Client: The target is a PqqD family protein, with this sequence: MSKVVDITDKLNFEESPKLVIRGELYTVNDSAEAMLKMMAYFDDQPTAKTVVEVYEILFSEEDRNRINALKLNFQDLTTIIKAAMDLVRGADDDEESPS

The starting binder is a nanobody, numbered sequentially along its chain: QVQLQESGGGLVQAGGSLRLSCAASAALDSYFIMGWYRQAPGKERAAAAAALYNGNTAAADSVKGRFTISRDNAKNTVYLQMNSLKPEDTAVYYCAAFSRSGRRLDYWGQGTQVTVSS

Consultant: Every structure and binding outcome here comes from prediction, and none has been measured.

Client: What does A to I at position 58 of the binder do?

Consultant: Predicted binding is much weaker. A58, in CDR2, nestles against the target's A32, E33 and L36, whereas the isoleucine variant has no reliable bound arrangement. Space against this helix is probably too tight for a side chain that branches so near the backbone. The starting design remains the current lead.

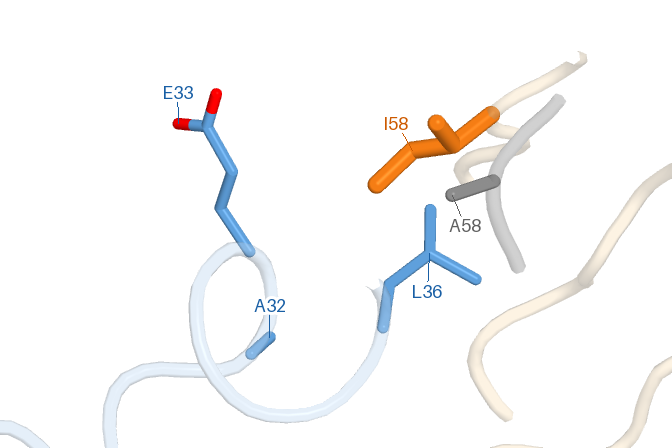
A to I at binder position 58 beside target A32, E33 and L36, with the old side chain gray, the new one orange and target residues blue. Here and below, any dashes link polar atoms that lie close in one sampled model; the text follows the consensus of the predictions, so the two can differ.

Client: How about L to Y at position 52, F to L at position 98 and R to H at position 100?

Consultant: Together they are expected to hurt badly, so none is kept. In the current lead, CDR2's L52 rests on target A32 and M35, while in CDR3, F98 covers target M39 and F42 and R100 only grazes the surface. The variant cannot be placed with confidence. Reshaping two hydrophobic contacts may be responsible, but the mutations cannot be judged separately.

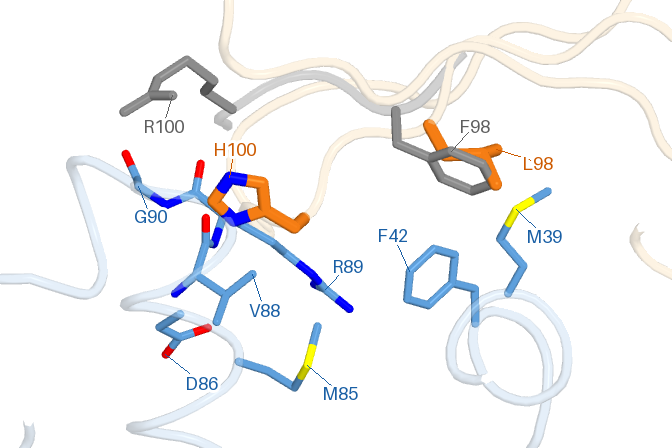
R to H at position 100 and F to L at position 98, overlaid on the earlier pose near target M39, F42 and R89.

Client: And F to W at position 98, R to L at position 103 and L to T at position 105?

Consultant: Predicted affinity is far higher, and this variant becomes the current lead. W98 keeps phenylalanine's contacts with target M39 and F42 and also reaches M35 and M85. Where R103 merely brushed target R89, L103 settles among target F42, P46, T50, V51 and V54. Position 105 stays peripheral. The binder shifts, giving up some packing by its F32 and I33. Better burial of nonpolar surface by CDR3 is the likely gain, though no single mutation can take the credit.

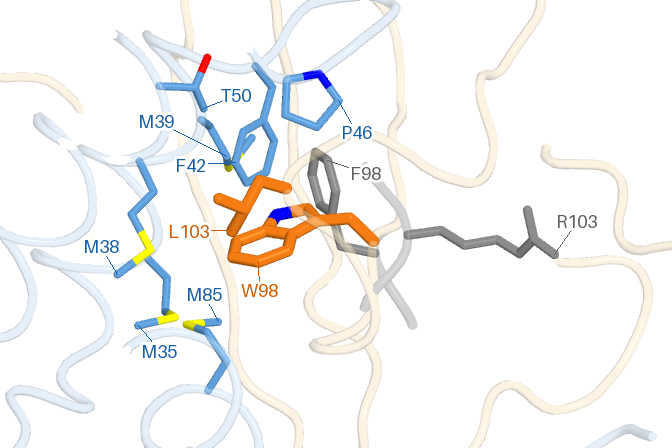
R to L at position 103 and F to W at position 98, with the old binder overlaid on the new pose, near target M35, M39, F42 and P46.

Client: What happens with D to K at position 29?

Consultant: The predicted effect is negative, so D29 stays. This CDR1 residue lies against target E95, and reversing its charge might seem a way to turn repulsion into attraction. Yet K29 finds no lasting partner, and the binder's L103 loses target P46 and V54. That loss may outweigh new hydrogen bonds from T105 to target D43.

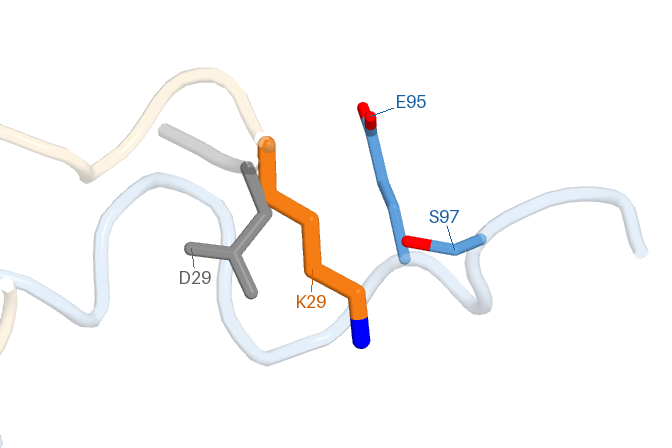
D to K at position 29, with target E95 and S97.

Client: What about L to D at position 52, W to F at position 98 and T to L at position 105?

Consultant: This is expected to be a much weaker binder, and it is set aside. No dependable pose emerges. Aspartate puts a charge where L52 met target A32 and M35, and phenylalanine offers less surface than W98 to the target's methionines. Either could plausibly undermine the interface.

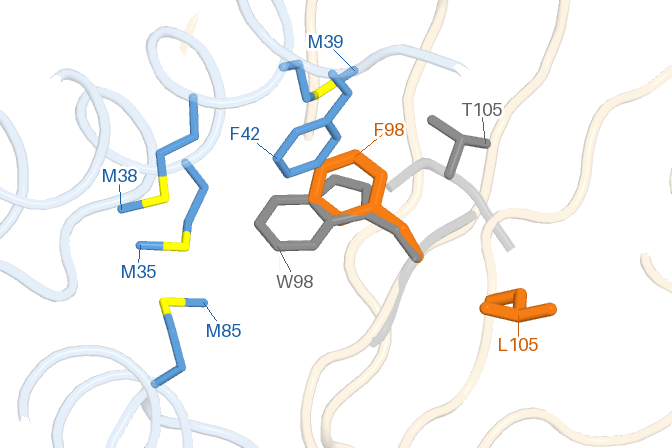
W to F at position 98 and T to L at position 105, overlaid on the earlier pose near target M35, M39 and F42.

Client: How does N to S at position 56 fare?

Consultant: Predicted binding is far weaker, and N56 is retained. Both side chains at this CDR2 position only skim target A32, so the local contacts don't explain the drop. The binder does shift, with W98 leaving target M35 while its own F32 and I33 regain packing.

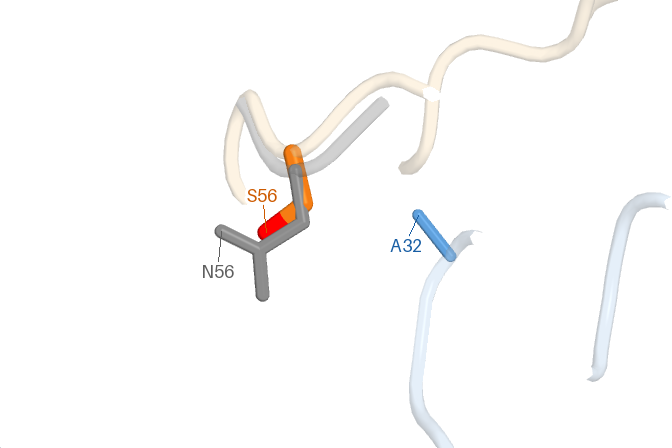
N to S at position 56, with target A32.

Client: And R to L at position 100?

Consultant: That mutation is expected to help, and it joins the current lead. R100 lay against target D86 and hydrogen bonded to its backbone, while L100 leans on target V88 and R89. Elsewhere, the binder's Y31 gains a hydrogen bond to target R89, A47 meets target A40, and W98 reaches target M38. Leucine probably suits the valine and the hydrocarbon stem of the target's arginine, and it removes a positive charge near that arginine.

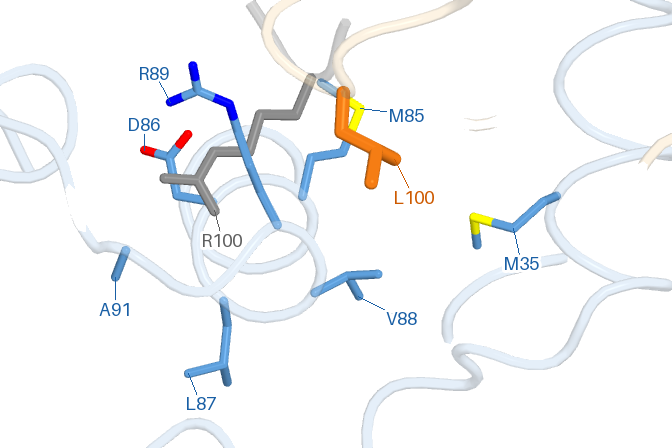
R to L at position 100, with target M85, D86, V88 and R89.

Client: What comes of A to M at position 58, G to R at position 102 and L to M at position 103?

Consultant: Predicted affinity is lower, so the current lead stands. M58 touches the same residues as alanine, and R102 makes only glancing contact, as glycine did. M103 holds target V54 and M85 but gives up leucine's contacts with F42, P46 and T50. This thinner packing may be the cost, despite new hydrogen bonds from CDR1.

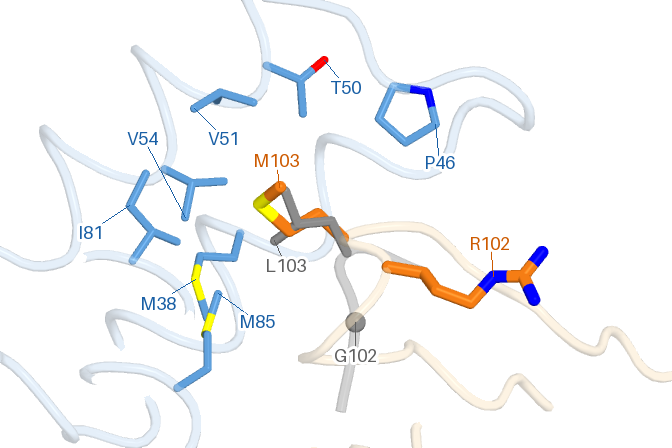
L to M at position 103 and G to R at position 102, with target P46, T50, V54 and M85.

Client: What does S to T at position 101 do?

Consultant: Predicted binding is essentially unchanged, and the mutation isn't adopted. S101 grazes target M85, whereas T101 rests against target R89. Meanwhile the binder's Y31 and S99 lose their hydrogen bonds to that arginine, so gain and loss may cancel.

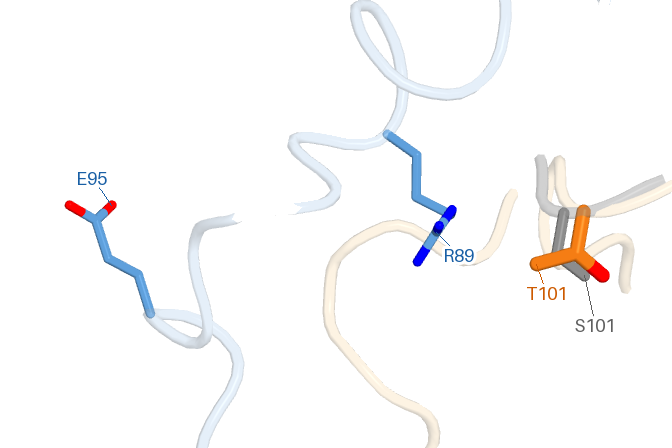
S to T at position 101, with target R89 and E95.

Client: How about Y to R at position 31, S to D at position 99 and D to K at position 106?

Consultant: The predicted effect is strongly negative, and all three are dropped. Y31 and the backbone of S99 both hydrogen bond to target R89, and neither replacement does. R31 also brings a like charge toward it. Position 106 has no stable contact either way, while W98 loses target M35 and M38. Disrupted bonding around the target's arginine is one plausible cause.

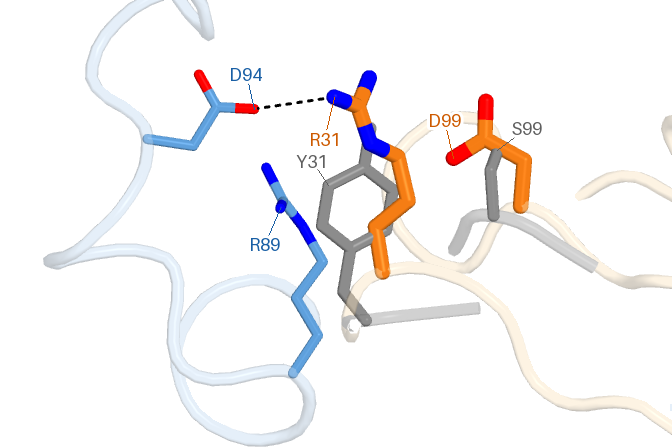
Y to R at position 31 and S to D at position 99, with the old binder overlaid on the new pose, near target R89 and D94.

Client: And F to Y at position 32?

Consultant: It is expected to hurt considerably, so F32 stays. Neither ring makes lasting contact with the target, yet the binder's Y31 and S99 lose their hydrogen bonds to target R89. The added hydroxyl may disturb how CDR1 sits, though direct contacts offer no explanation.

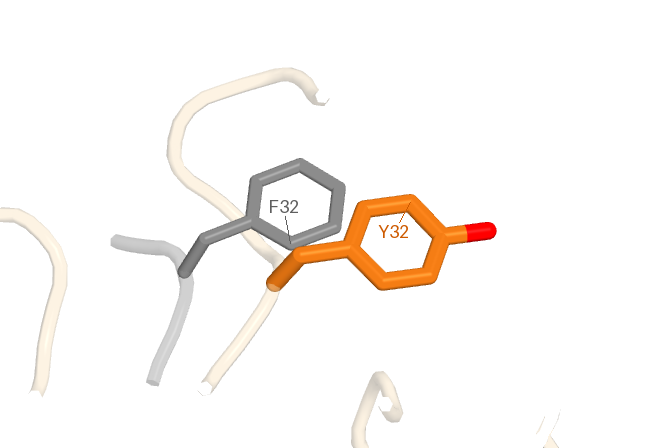
F to Y at position 32, with no target residue near enough to draw.

Client: What about T to F at position 57, A to I at position 58 and L to V at position 103?

Consultant: Predicted affinity is much lower, leaving the current lead in place. The variant has no trustworthy pose. T57 was only at the fringe of the interface, but isoleucine at 58 was already damaging alone in the starting design. Valine may also be too short to span the target patch from F42 to M85 that L103 covers.

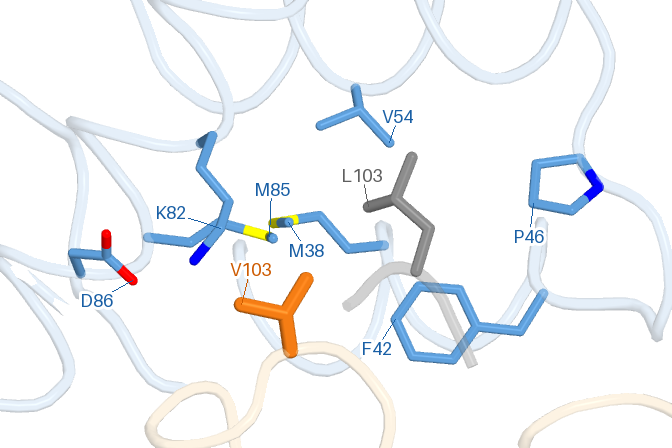
L to V at position 103, overlaid on the earlier pose near target F42, P46, V54 and M85.

Client: What follows from I to P at position 33, A to M at position 58 and L to V at position 100?

Consultant: The result is expected to be a far weaker binder and isn't carried forward. Its placement is uncertain. In the current lead, I33 meets target M35, A58 sits on the same helix, and L100 covers target V88 and R89. Proline could distort the backbone, but all three contact points change at once.

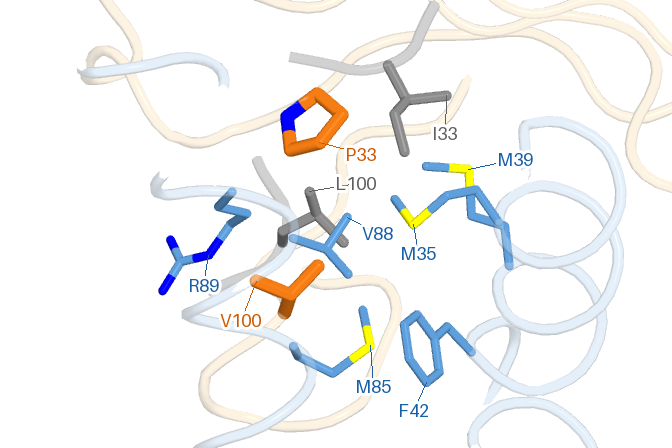
L to V at position 100 and I to P at position 33, with target M35, V88 and R89.

Client: How does S to D at position 101 compare?

Consultant: The predicted effect is about neutral, so serine remains. Unlike the lightly engaged S101, D101 forms a salt bridge with target K82 and lies against R89. Nearby packing is reshuffled, with the binder's L103 trading target P46 and M85 for I81. The salt bridge may only repay the cost of taking water away from the charges.

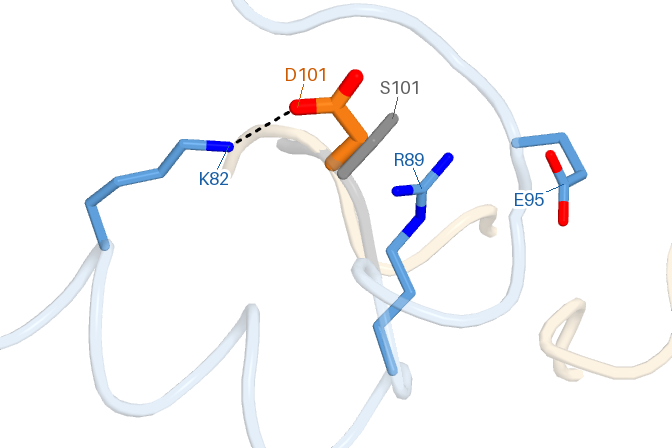
S to D at position 101, with target K82, R89 and E95.

Client: And Y to Q at position 31, W to N at position 98 and T to W at position 105?

Consultant: Predicted binding is much weaker, and the current lead holds. Q31 still touches target R89 but lacks tyrosine's hydrogen bond. Of W98's target partners, M35, M38, M39 and F42, the small polar N98 keeps only F42. W105 gains packing against target M39 and F42, but a tryptophan there apparently cannot make up for the losses.

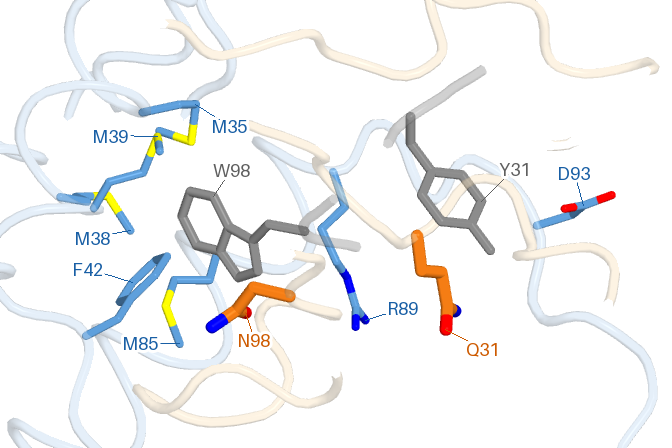
W to N at position 98 and Y to Q at position 31, with target M35, M38, M39, F42 and R89.

Client: What about L to M at position 100, G to I at position 102 and L to F at position 103?

Consultant: This combination is expected to hurt and is not kept. M100 adds target M35 and M85 to leucine's contacts, I102 remains marginal, and F103 picks up target V51 and I81 while losing F42. The contacts don't readily explain the decline, although larger side chains can touch more of a surface while fitting it less well.

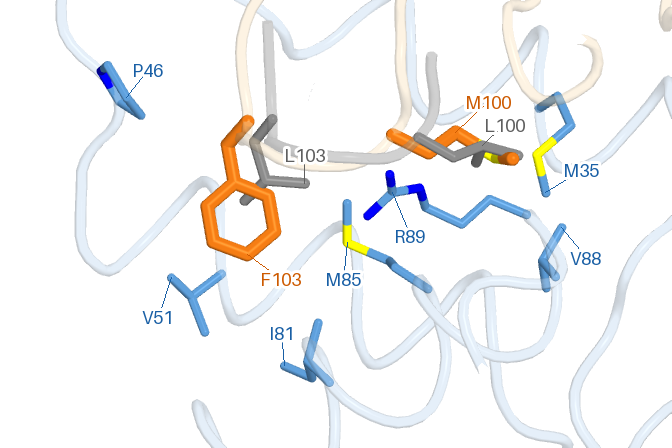
L to F at position 103 and L to M at position 100, with target M35, V51, I81 and M85.

Client: What happens with A to G at position 50, N to H at position 54 and A to D at position 58?

Consultant: Predicted affinity is far lower, so CDR2 stays as it is. G50 nearly lets go of target L36, and H54 loses asparagine's hydrogen bond to target E14. D58 hydrogen bonds to the backbone of target E33, but it sets two negative charges close together and loses alanine's contact with target L36. Lost packing and repulsion probably both contribute.

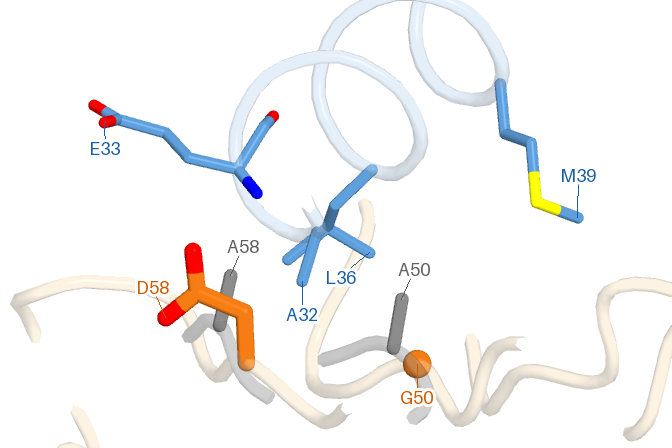
A to D at position 58 and A to G at position 50, with target A32, E33, L36 and M39.

Client: How about Y to Q at position 31, A to P at position 50 and L to F at position 52?

Consultant: The predicted effect is large and negative, and the variant is discarded. No convincing complex is modelled. A50 and L52 normally fit against target L36, A32 and M35, where proline may strain the binder's strand and phenylalanine may crowd the helix. Y31's hydrogen bond to target R89 is also at risk.

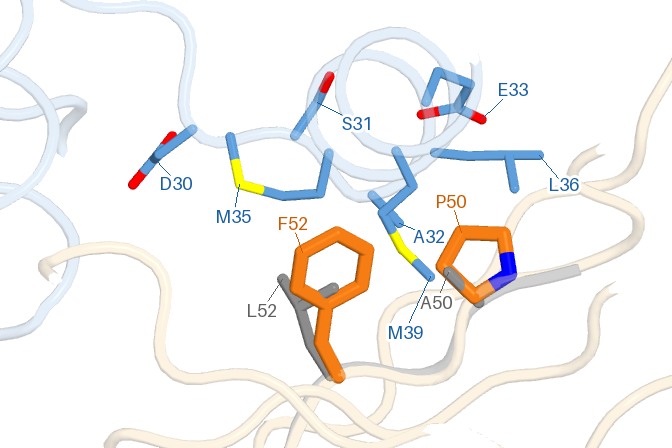
L to F at position 52 and A to P at position 50, overlaid on the earlier pose near target A32, M35 and L36.

Client: And S to T at position 101, G to E at position 102 and D to A at position 106?

Consultant: Predicted binding is stronger, making this the current lead. The mutated residues hardly engage the target before or after, with E102 just brushing target P46. Elsewhere, S30 gains a hydrogen bond to target R89, and Y37 meets target F42. W98 hydrogen bonds to the backbone of target Y41 while releasing M35 and F42, and A47 leaves target A40. The benefit is probably indirect, through the shape of CDR3. Since T101 alone was neutral, the other mutations or the combination likely matter.

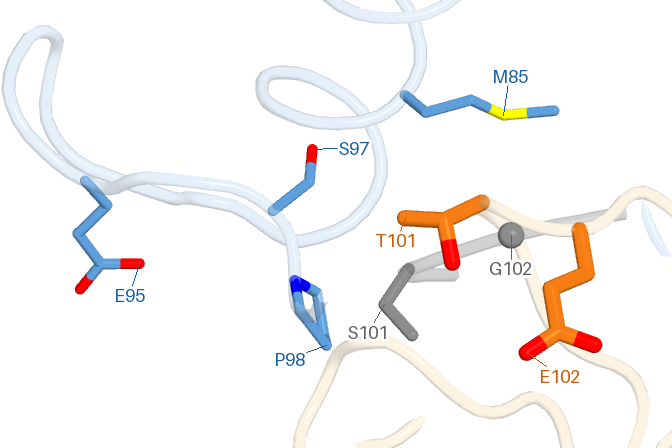
G to E at position 102 and S to T at position 101, with target M85, E95, S97 and P98.

Client: Which design is best overall?

Consultant: That latest variant, whose predicted binding is far stronger than the starting design's, with a confidently modelled interface. It carries W98, L100, T101, E102, L103, T105 and A106, all in CDR3.

Its sequence is: QVQLQESGGGLVQAGGSLRLSCAASAALDSYFIMGWYRQAPGKERAAAAAALYNGNTAAADSVKGRFTISRDNAKNTVYLQMNSLKPEDTAVYYCAAWSLTELRTAYWGQGTQVTVSS

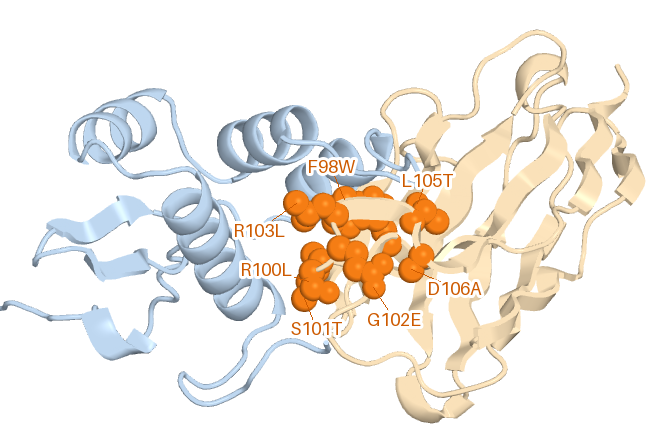
The whole final complex, with the target pale blue, the binder pale orange and side chains that differ from the start as orange spheres.

Client: So what does this target want from a binder?

Consultant: The predictions favor well-fitted hydrophobic side chains against its helices. In CDR3, that means tryptophan at 98 on target M38 and M39, leucine at 100 near target M85, and leucine at 103 on target V51 and V54. Of these, only L100 shows its benefit as a lone mutation. The binder's framework residues Y37, A47 and W108 complete the cover of target M39 and F42, and its R104 lies along target D44 and P46.

Against the target helix from A32 to L36, the predictions favor keeping small alanines at 50 and 58, with aliphatic I33 and L52. Target R89 is best served by neutral hydrogen-bonding partners, the binder's S30 and Y31.

They disfavor bulk, charge or proline at those CDR2 packing positions, and smaller side chains at 98, though most of that evidence comes from combined mutations. They also favor leaving the binder's F32 and N56 alone, since even conservative changes there sharply lower predicted affinity. An extra contact or salt bridge is worth pursuing only if the rest of the modelled interface holds together.